Reading the interface of a nanobody against a Dabb family protein

The target, a Dabb family protein from Burkholderiaceae, or possibly one domain of it: MYLHIVMMAFNKEISPSLRTQFEKWFQNTARDCDGVERFDFVDNQSRTSASYSHALVSVFSSKQALDAYRASAAHSKMMAELGYYIKEIAVLDTDLEQHCRL

The starting binder, a nanobody of 121 residues: QVQLVESGGGSVQAGGSLRLSCAASGYISSKAVMAWFRQAPGKGDERVAVINRSDSDANYADSVKGRFTISQDNAKNTVYLQMNSLKPEDTALYYCASWELLPTGKIEHNWGQGTQVTVSS

Computed backbone of the complex, before any changes:
């Protein structure tokens, strides 16, 4: 299992309608990709979240599945649309089996 | 460090056509996205068309689909908007924008000043 987390800081307030549009773009992207185990667009509820108000929390069956997702046409289209609203991202990619087996 | 300059605006009768250009000065990556927006009097901004420079994939607002076409000439760092079957409701200030994810994680945004399009009935 390979974890992919994208923390997002937006350049404007995210209205309920805009949030629904983002969820639609994310759902369309996930639908087109194999090996997606989890794919959630979530609010950051931390008091120390600074500018990172939202995140994509995703889990892929393998690194190869994540690489295929990033290379997909659906992903490229989603990033083109979403990037207009984003000021900055921070990304965590890690192998859960390497780090979570204590 | 990128400046976007629009041209090709003007007045036209309903049913007519115009072709807008957006020229980028300085470096703009093949990974950047470029878009046309419009602002009608008393209304907010509407994203009209978007093109991904890497593969020329394009998307349109429902209000212009089938009438407007976005295209690019990467050798000239220029994006075009072909506007056909123009309607009075297409009257707006048209401006282009670009954005790109940088290696730092920041997304760099650039905006043009716009070119006026006026469609008379």

The site comprises the target's helical residues S76, K77, M79, A80, E81, G83 and Y84, its strand residues I86 to I89, and its loop residue N11. The binder's CDR3 pairs with the strand, CDR1 and CDR2 meet the helical part, and framework residues reach target E81 and Y84. Numbering is sequential along each chain, and residues are the binder's unless marked as the target's. All structures and outcomes here are predictions, with no measured affinity behind them. Each variant is made from the running best and compared with it.

What happens with N to D at position 59 in CDR2 and I to V at position 107 in CDR3? The variant ranks better and becomes the running best. The hydrogen bond from N59 to target K77 becomes a salt bridge, although D59 lies near the like charge of target E81, and D57 now bridges to that lysine too. V107 keeps the backbone bond to target K87 and rests against target I86 and K87, leaving target G83. Charge pairing plausibly helps, but neither change is tested alone.

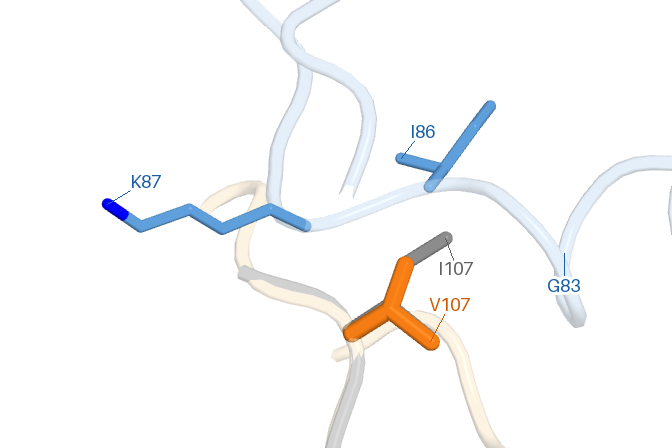
I to V at position 107 beside target G83, I86 and K87, with the old side chain gray, the new one orange and target residues blue. In every panel, a dashed line is a polar contact in that particular model; only those that persist from model to model count as bonds in the text.

How does V to Y at position 50 in CDR2 fare? It is predicted to be beneficial, giving a new running best. Valine only grazes target E81, whereas tyrosine hydrogen-bonds to target K77 and E81 and lies against target A80 and E81. Its longer reach and hydroxyl probably explain the gain over valine.

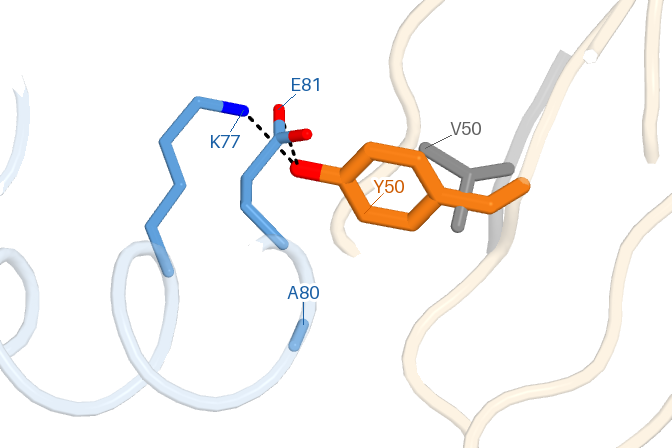
V to Y at position 50, with target K77, A80 and E81.

What about Y to Q at position 50 with V to P at position 107? Predicted binding is greatly reduced, and the variant is dropped. No reliable placement of the binder emerges, so new contacts cannot be read. Glutamine lacks the ring that lay on the helix, and proline lacks the backbone NH used in strand pairing; either could matter.

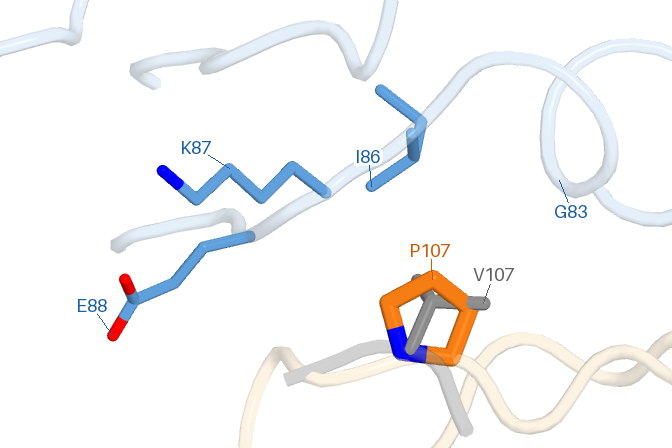
V to P at position 107, with target G83, I86, K87 and E88.

How do M to V at position 34 in CDR1, Y to I at position 50 and L to F at position 101 in CDR3 work together? The variant ranks better, and all three changes pass into the running best. L101 touched only target I89, while F101 spreads across target M79, G83, I86 and I89, a largely nonpolar patch suited to a ring. H109 gains a hydrogen bond to the backbone of target G83. Position 34 makes no lasting contact either way, and I50 gives up the tyrosine's hydrogen bonds, merely brushing target A80 and E81. F101 is the likeliest contributor, though it is not isolated.

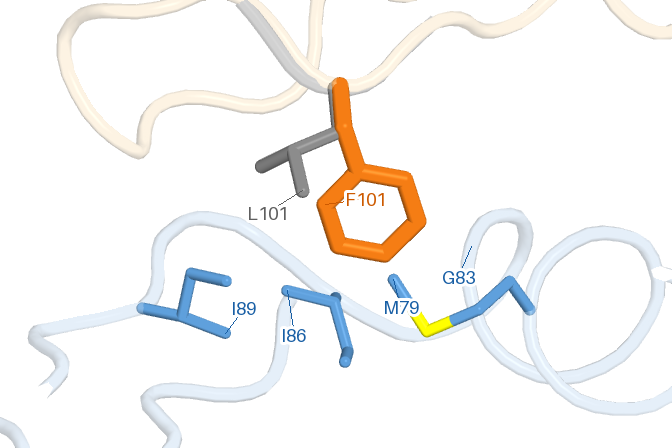
L to F at position 101, with target M79, G83, I86 and I89.

What follows from D to S at position 59, K to Y at position 106 and H to E at position 109, the latter two in CDR3? The set is predicted to be strongly deleterious and is discarded. The model cannot settle on a bound arrangement. The changes remove the charge paired with target K77, the lysine beside target E88, and the histidine that lay on target Y84 and bonded to the backbone of target G83 and I86. Their shares in the loss are unknown.

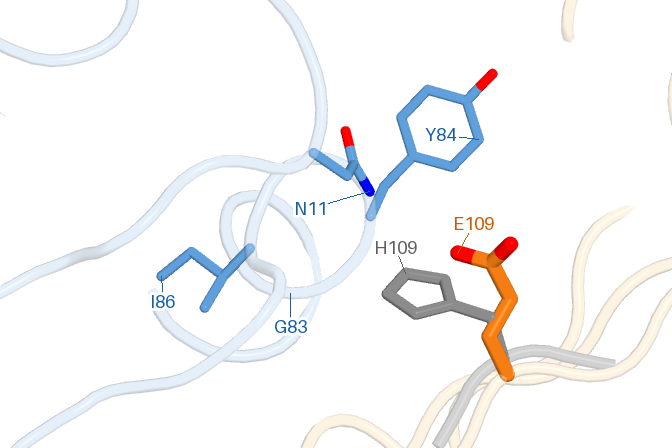
H to E at position 109, laid onto the earlier design's pose, with target N11, G83, Y84 and I86.

What of D to T at position 57 in CDR2, F to L at position 101 and H to R at position 109? This ranks worse, so the running best stands. T57 loses the salt bridge to target K77, and L101 retreats to target I89 alone. R109 trades the histidine's contacts for a hydrogen bond to the backbone of target Y84, and V107 no longer rests its side chain on target K87. Any of these losses may contribute.

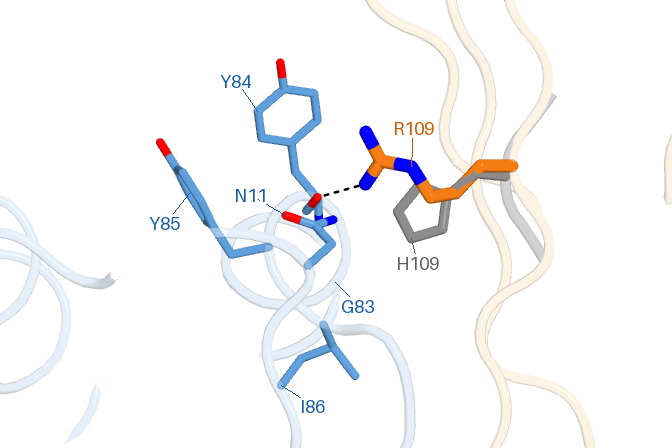
H to R at position 109, with target N11, G83, Y84, Y85 and I86.

Suppose the changes are I to M at position 50, D to Q at position 57 and H to S at position 109? Predicted binding is reduced, and none is kept. M50 sits more fully against target A80 and E81, but neither Q57 nor S109 holds a lasting contact. The extra packing apparently cannot replace a salt bridge and the histidine's backbone bonds.

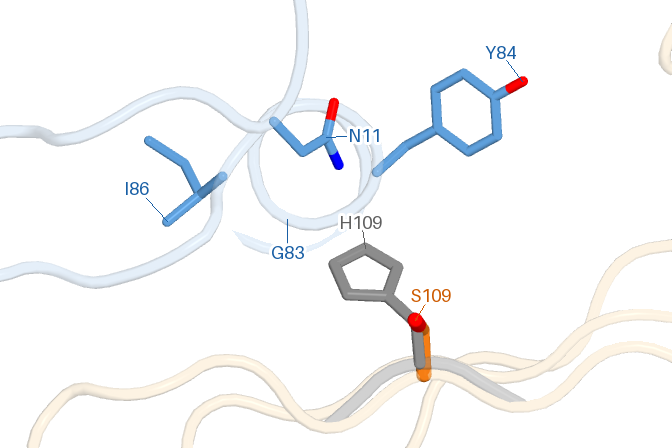
H to S at position 109, with target N11, G83, Y84 and I86.

What results from I to V at position 50, D to N at position 59 and G to D at position 105 in CDR3? The variant ranks far worse and is set aside. V50 only skims target E81, and uncharged N59 loses the salt bridge to target K77. D105 keeps the backbone bond to target I89 but places a charged side chain against that nonpolar residue. The hydrogen bonds from N52 to target S76 and from H109 to target G83 also go, suggesting a wider disturbance.

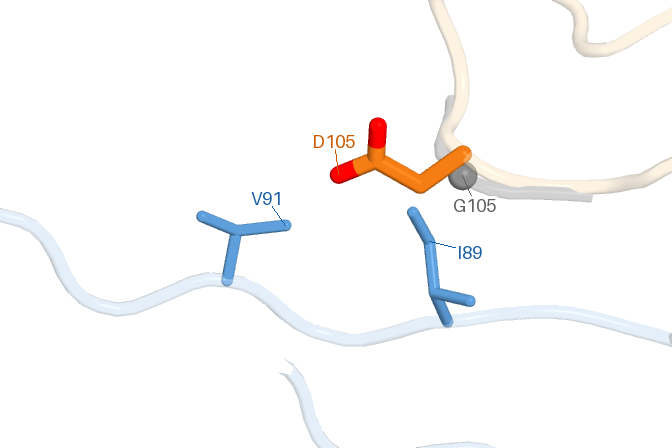
G to D at position 105, with target I89 and V91.

How does the binder take I to F at position 50 with W to R at position 99 in CDR3? Predicted binding falls sharply, and the running best stays. F50 lies against target K77 and A80. R99 still touches target G83 and Y84, but bonds to the backbone of target M79 instead of target A80. Although D59 gains packing against target K77, the D57 salt bridge and the H109 bond to target G83 vanish. A flexible, charged chain may be a poor substitute for the indole.

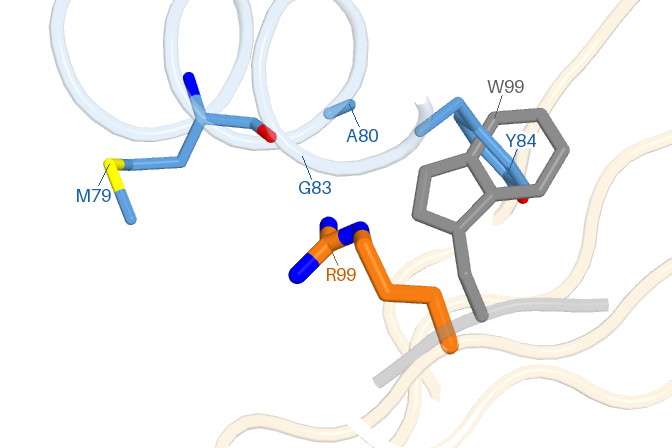
W to R at position 99, with target M79, A80, G83 and Y84.

What about N to V at position 52 in CDR2 with V to P at position 107? The pair is predicted to be strongly deleterious and is not retained. V52 cannot hydrogen-bond to target S76 and only grazes target A80. P107 still touches target I86 but loses the backbone bond to target K87, as expected without an NH. I50 moves against target A80, while the D57 salt bridge and the H109 bond to target I86 disappear. Broken strand pairing would fit both proline variants, though each carries another change.

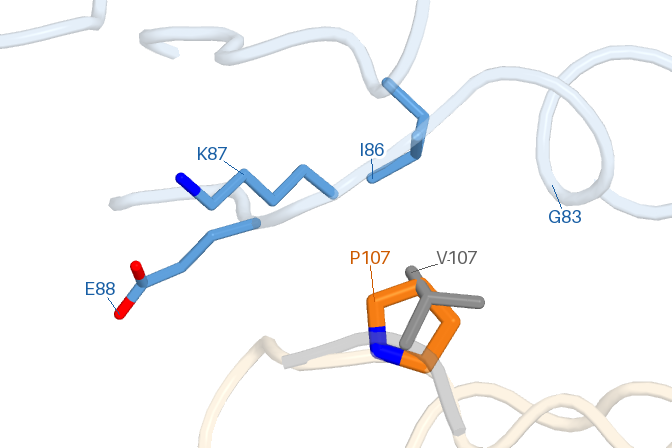
V to P at position 107, with target G83, I86, K87 and E88.

Where do I to L at position 50 and G to A at position 105 lead? The variant ranks worse, leaving the running best in place. Like isoleucine, L50 just brushes target A80 and E81. A105 keeps the backbone bond to target I89 and adds side-chain contact there, while D59 loses its salt bridge to target K77. The contacts at the changed positions do not explain the decline.

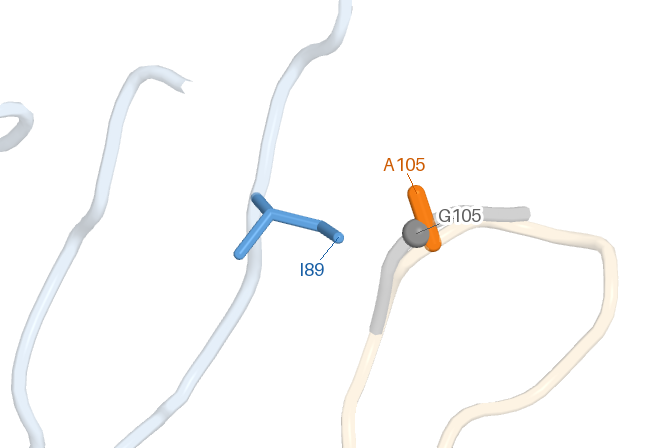
G to A at position 105, with target I89.

What does V to S at position 107 do? It is predicted to be deleterious, so valine stays. Serine keeps the backbone bond to target K87 and the contact with target I86, and adds a hydrogen bond to the backbone of target G83, but no longer nestles against target K87. Nonpolar bulk seems worth more here than the added polar bond.

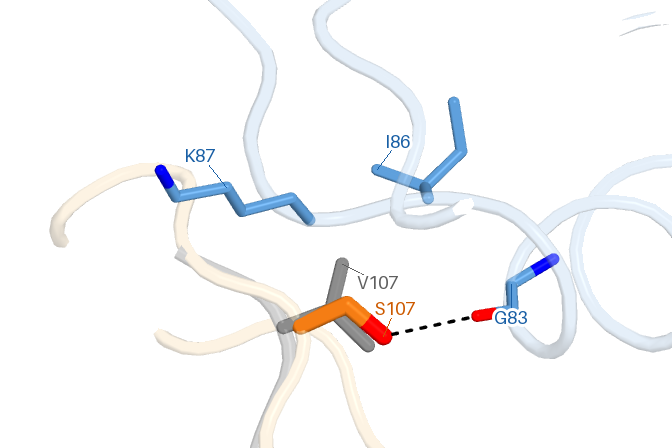
V to S at position 107, with target G83, I86 and K87.

And W to F at position 99? This ranks far worse, and tryptophan remains. Phenylalanine lies against target A80, G83 and Y84 but has no ring NH to bond to the backbone of target A80. With only one change, the loss belongs to this position, probably reflecting the missing bond, the smaller ring or both.

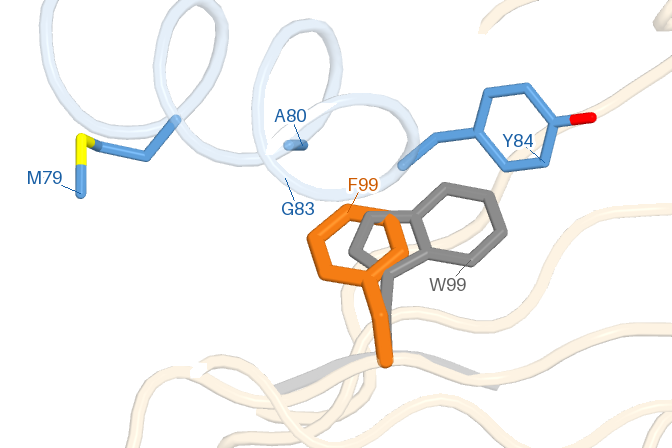
W to F at position 99, with target M79, A80, G83 and Y84.

What comes of S to Y at position 54 and D to S at position 55, both in CDR2, with G to H at position 105? Predicted binding is reduced, and the changes are dropped. Position 54 has no lasting contact before or after, and S55 loses a faint touch on target S76. H105 keeps the backbone bond to target I89 and leans on its side chain. The N52 hydrogen bond and D57 salt bridge disappear, so CDR2 may sit less well.

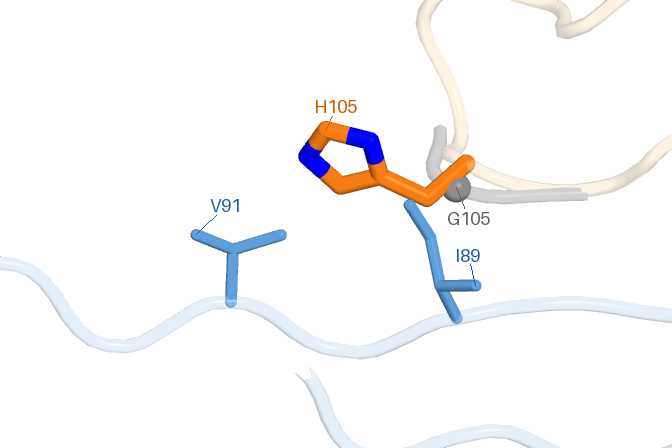
G to H at position 105, with target I89 and V91.

How about G to D at position 105 with K to Q at position 106? The variant ranks worse and is not kept. D105 again holds the backbone bond and touches target I89, while Q106 lies against target E88 as lysine did. No contact is lost, but making the loop more negative beside that glutamate may be unfavorable, as may giving up glycine's flexibility.

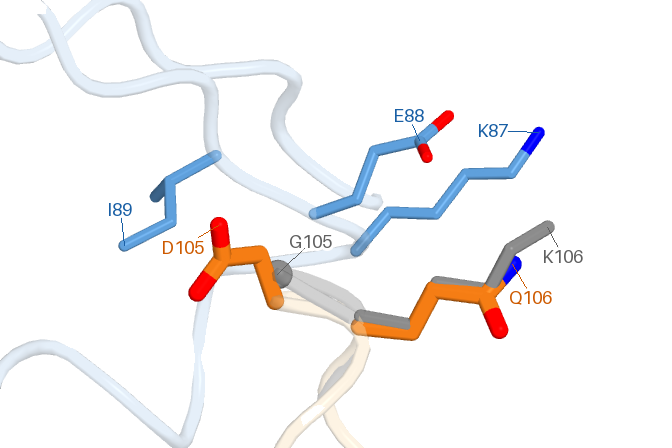
G to D at position 105 and K to Q at position 106, with target K87, E88 and I89.

What happens with V to A at position 33 in CDR1, W to F at position 99 and K to R at position 106? Predicted binding is much reduced, and the running best holds. A33 still touches target A80, as I50 now does more fully, while R106 only skims target K87 and E88. F99 again lacks the bond to target A80, and H109 slips off target Y84. Since F99 alone causes a large drop, little can be inferred about its companions.

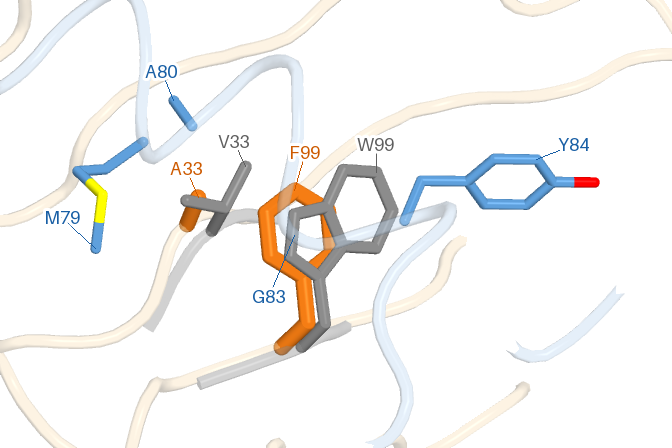
W to F at position 99 and V to A at position 33, with target M79, A80, G83 and Y84.

What does W to I at position 99 do? It is predicted to be strongly deleterious and is rejected. Isoleucine touches target A80, G83 and Y84 but cannot bond to the backbone of target A80 through its side chain. I50 settles against target A80, and H109 loses its bond to target G83. Nonpolar contact alone appears insufficient here.

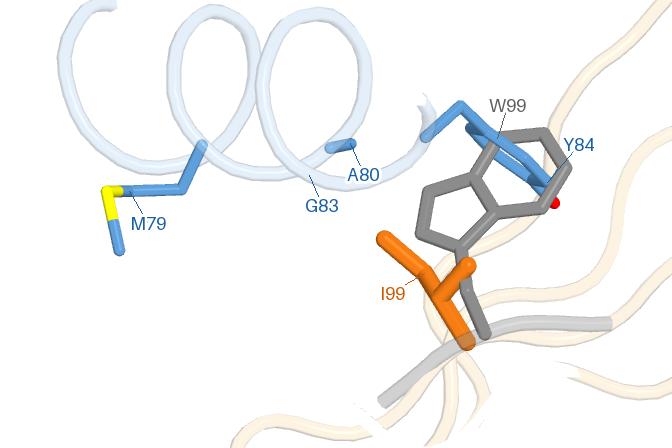
W to I at position 99, with target M79, A80, G83 and Y84.

The overall best carries V34, I50, D59, F101 and V107. It ranks far better than the start, and its interface is predicted with confidence.

Its sequence: QVQLVESGGGSVQAGGSLRLSCAASGYISSKAVVAWFRQAPGKGDERVAIINRSDSDADYADSVKGRFTISQDNAKNTVYLQMNSLKPEDTALYYCASWEFLPTGKVEHNWGQGTQVTVSS

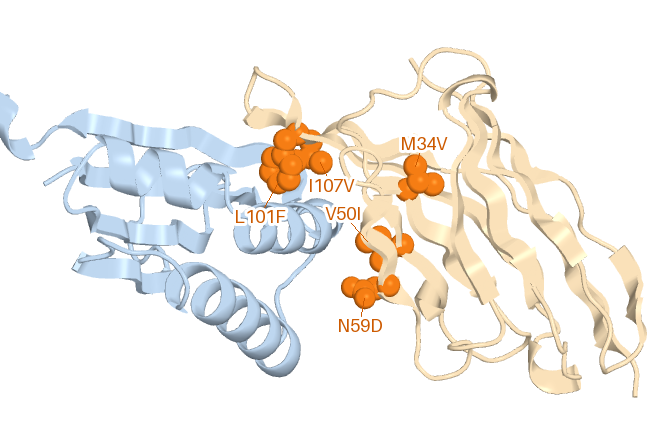
The whole final complex, with the target pale blue, the binder pale orange and side chains that differ from the start as orange spheres.

Along the target helix, the predictions favor tryptophan at position 99, which combines a broad ring with a bond to the backbone of target A80; every replacement tried ranks far worse. They also favor aspartates at 57 and 59 facing target K77, N52 bonding to target S76, and an aromatic F101 over the patch between helix and strand, though this evidence comes from combined changes. V33 against target A80, R47 paired with target E81, and F37 and W111 on target Y84 complete this side. Position 50 is less settled: tyrosine ranks above valine, yet the best design has isoleucine.

Along the strand, the predictions favor glycine at 105, lysine at 106 beside target E88, a compact nonpolar residue with a free backbone NH at 107, and histidine at 109 bonding to the target backbone. They argue against proline or serine at 107 and, more tentatively, against any side chain at 105 or the loss of negative charge near target K77.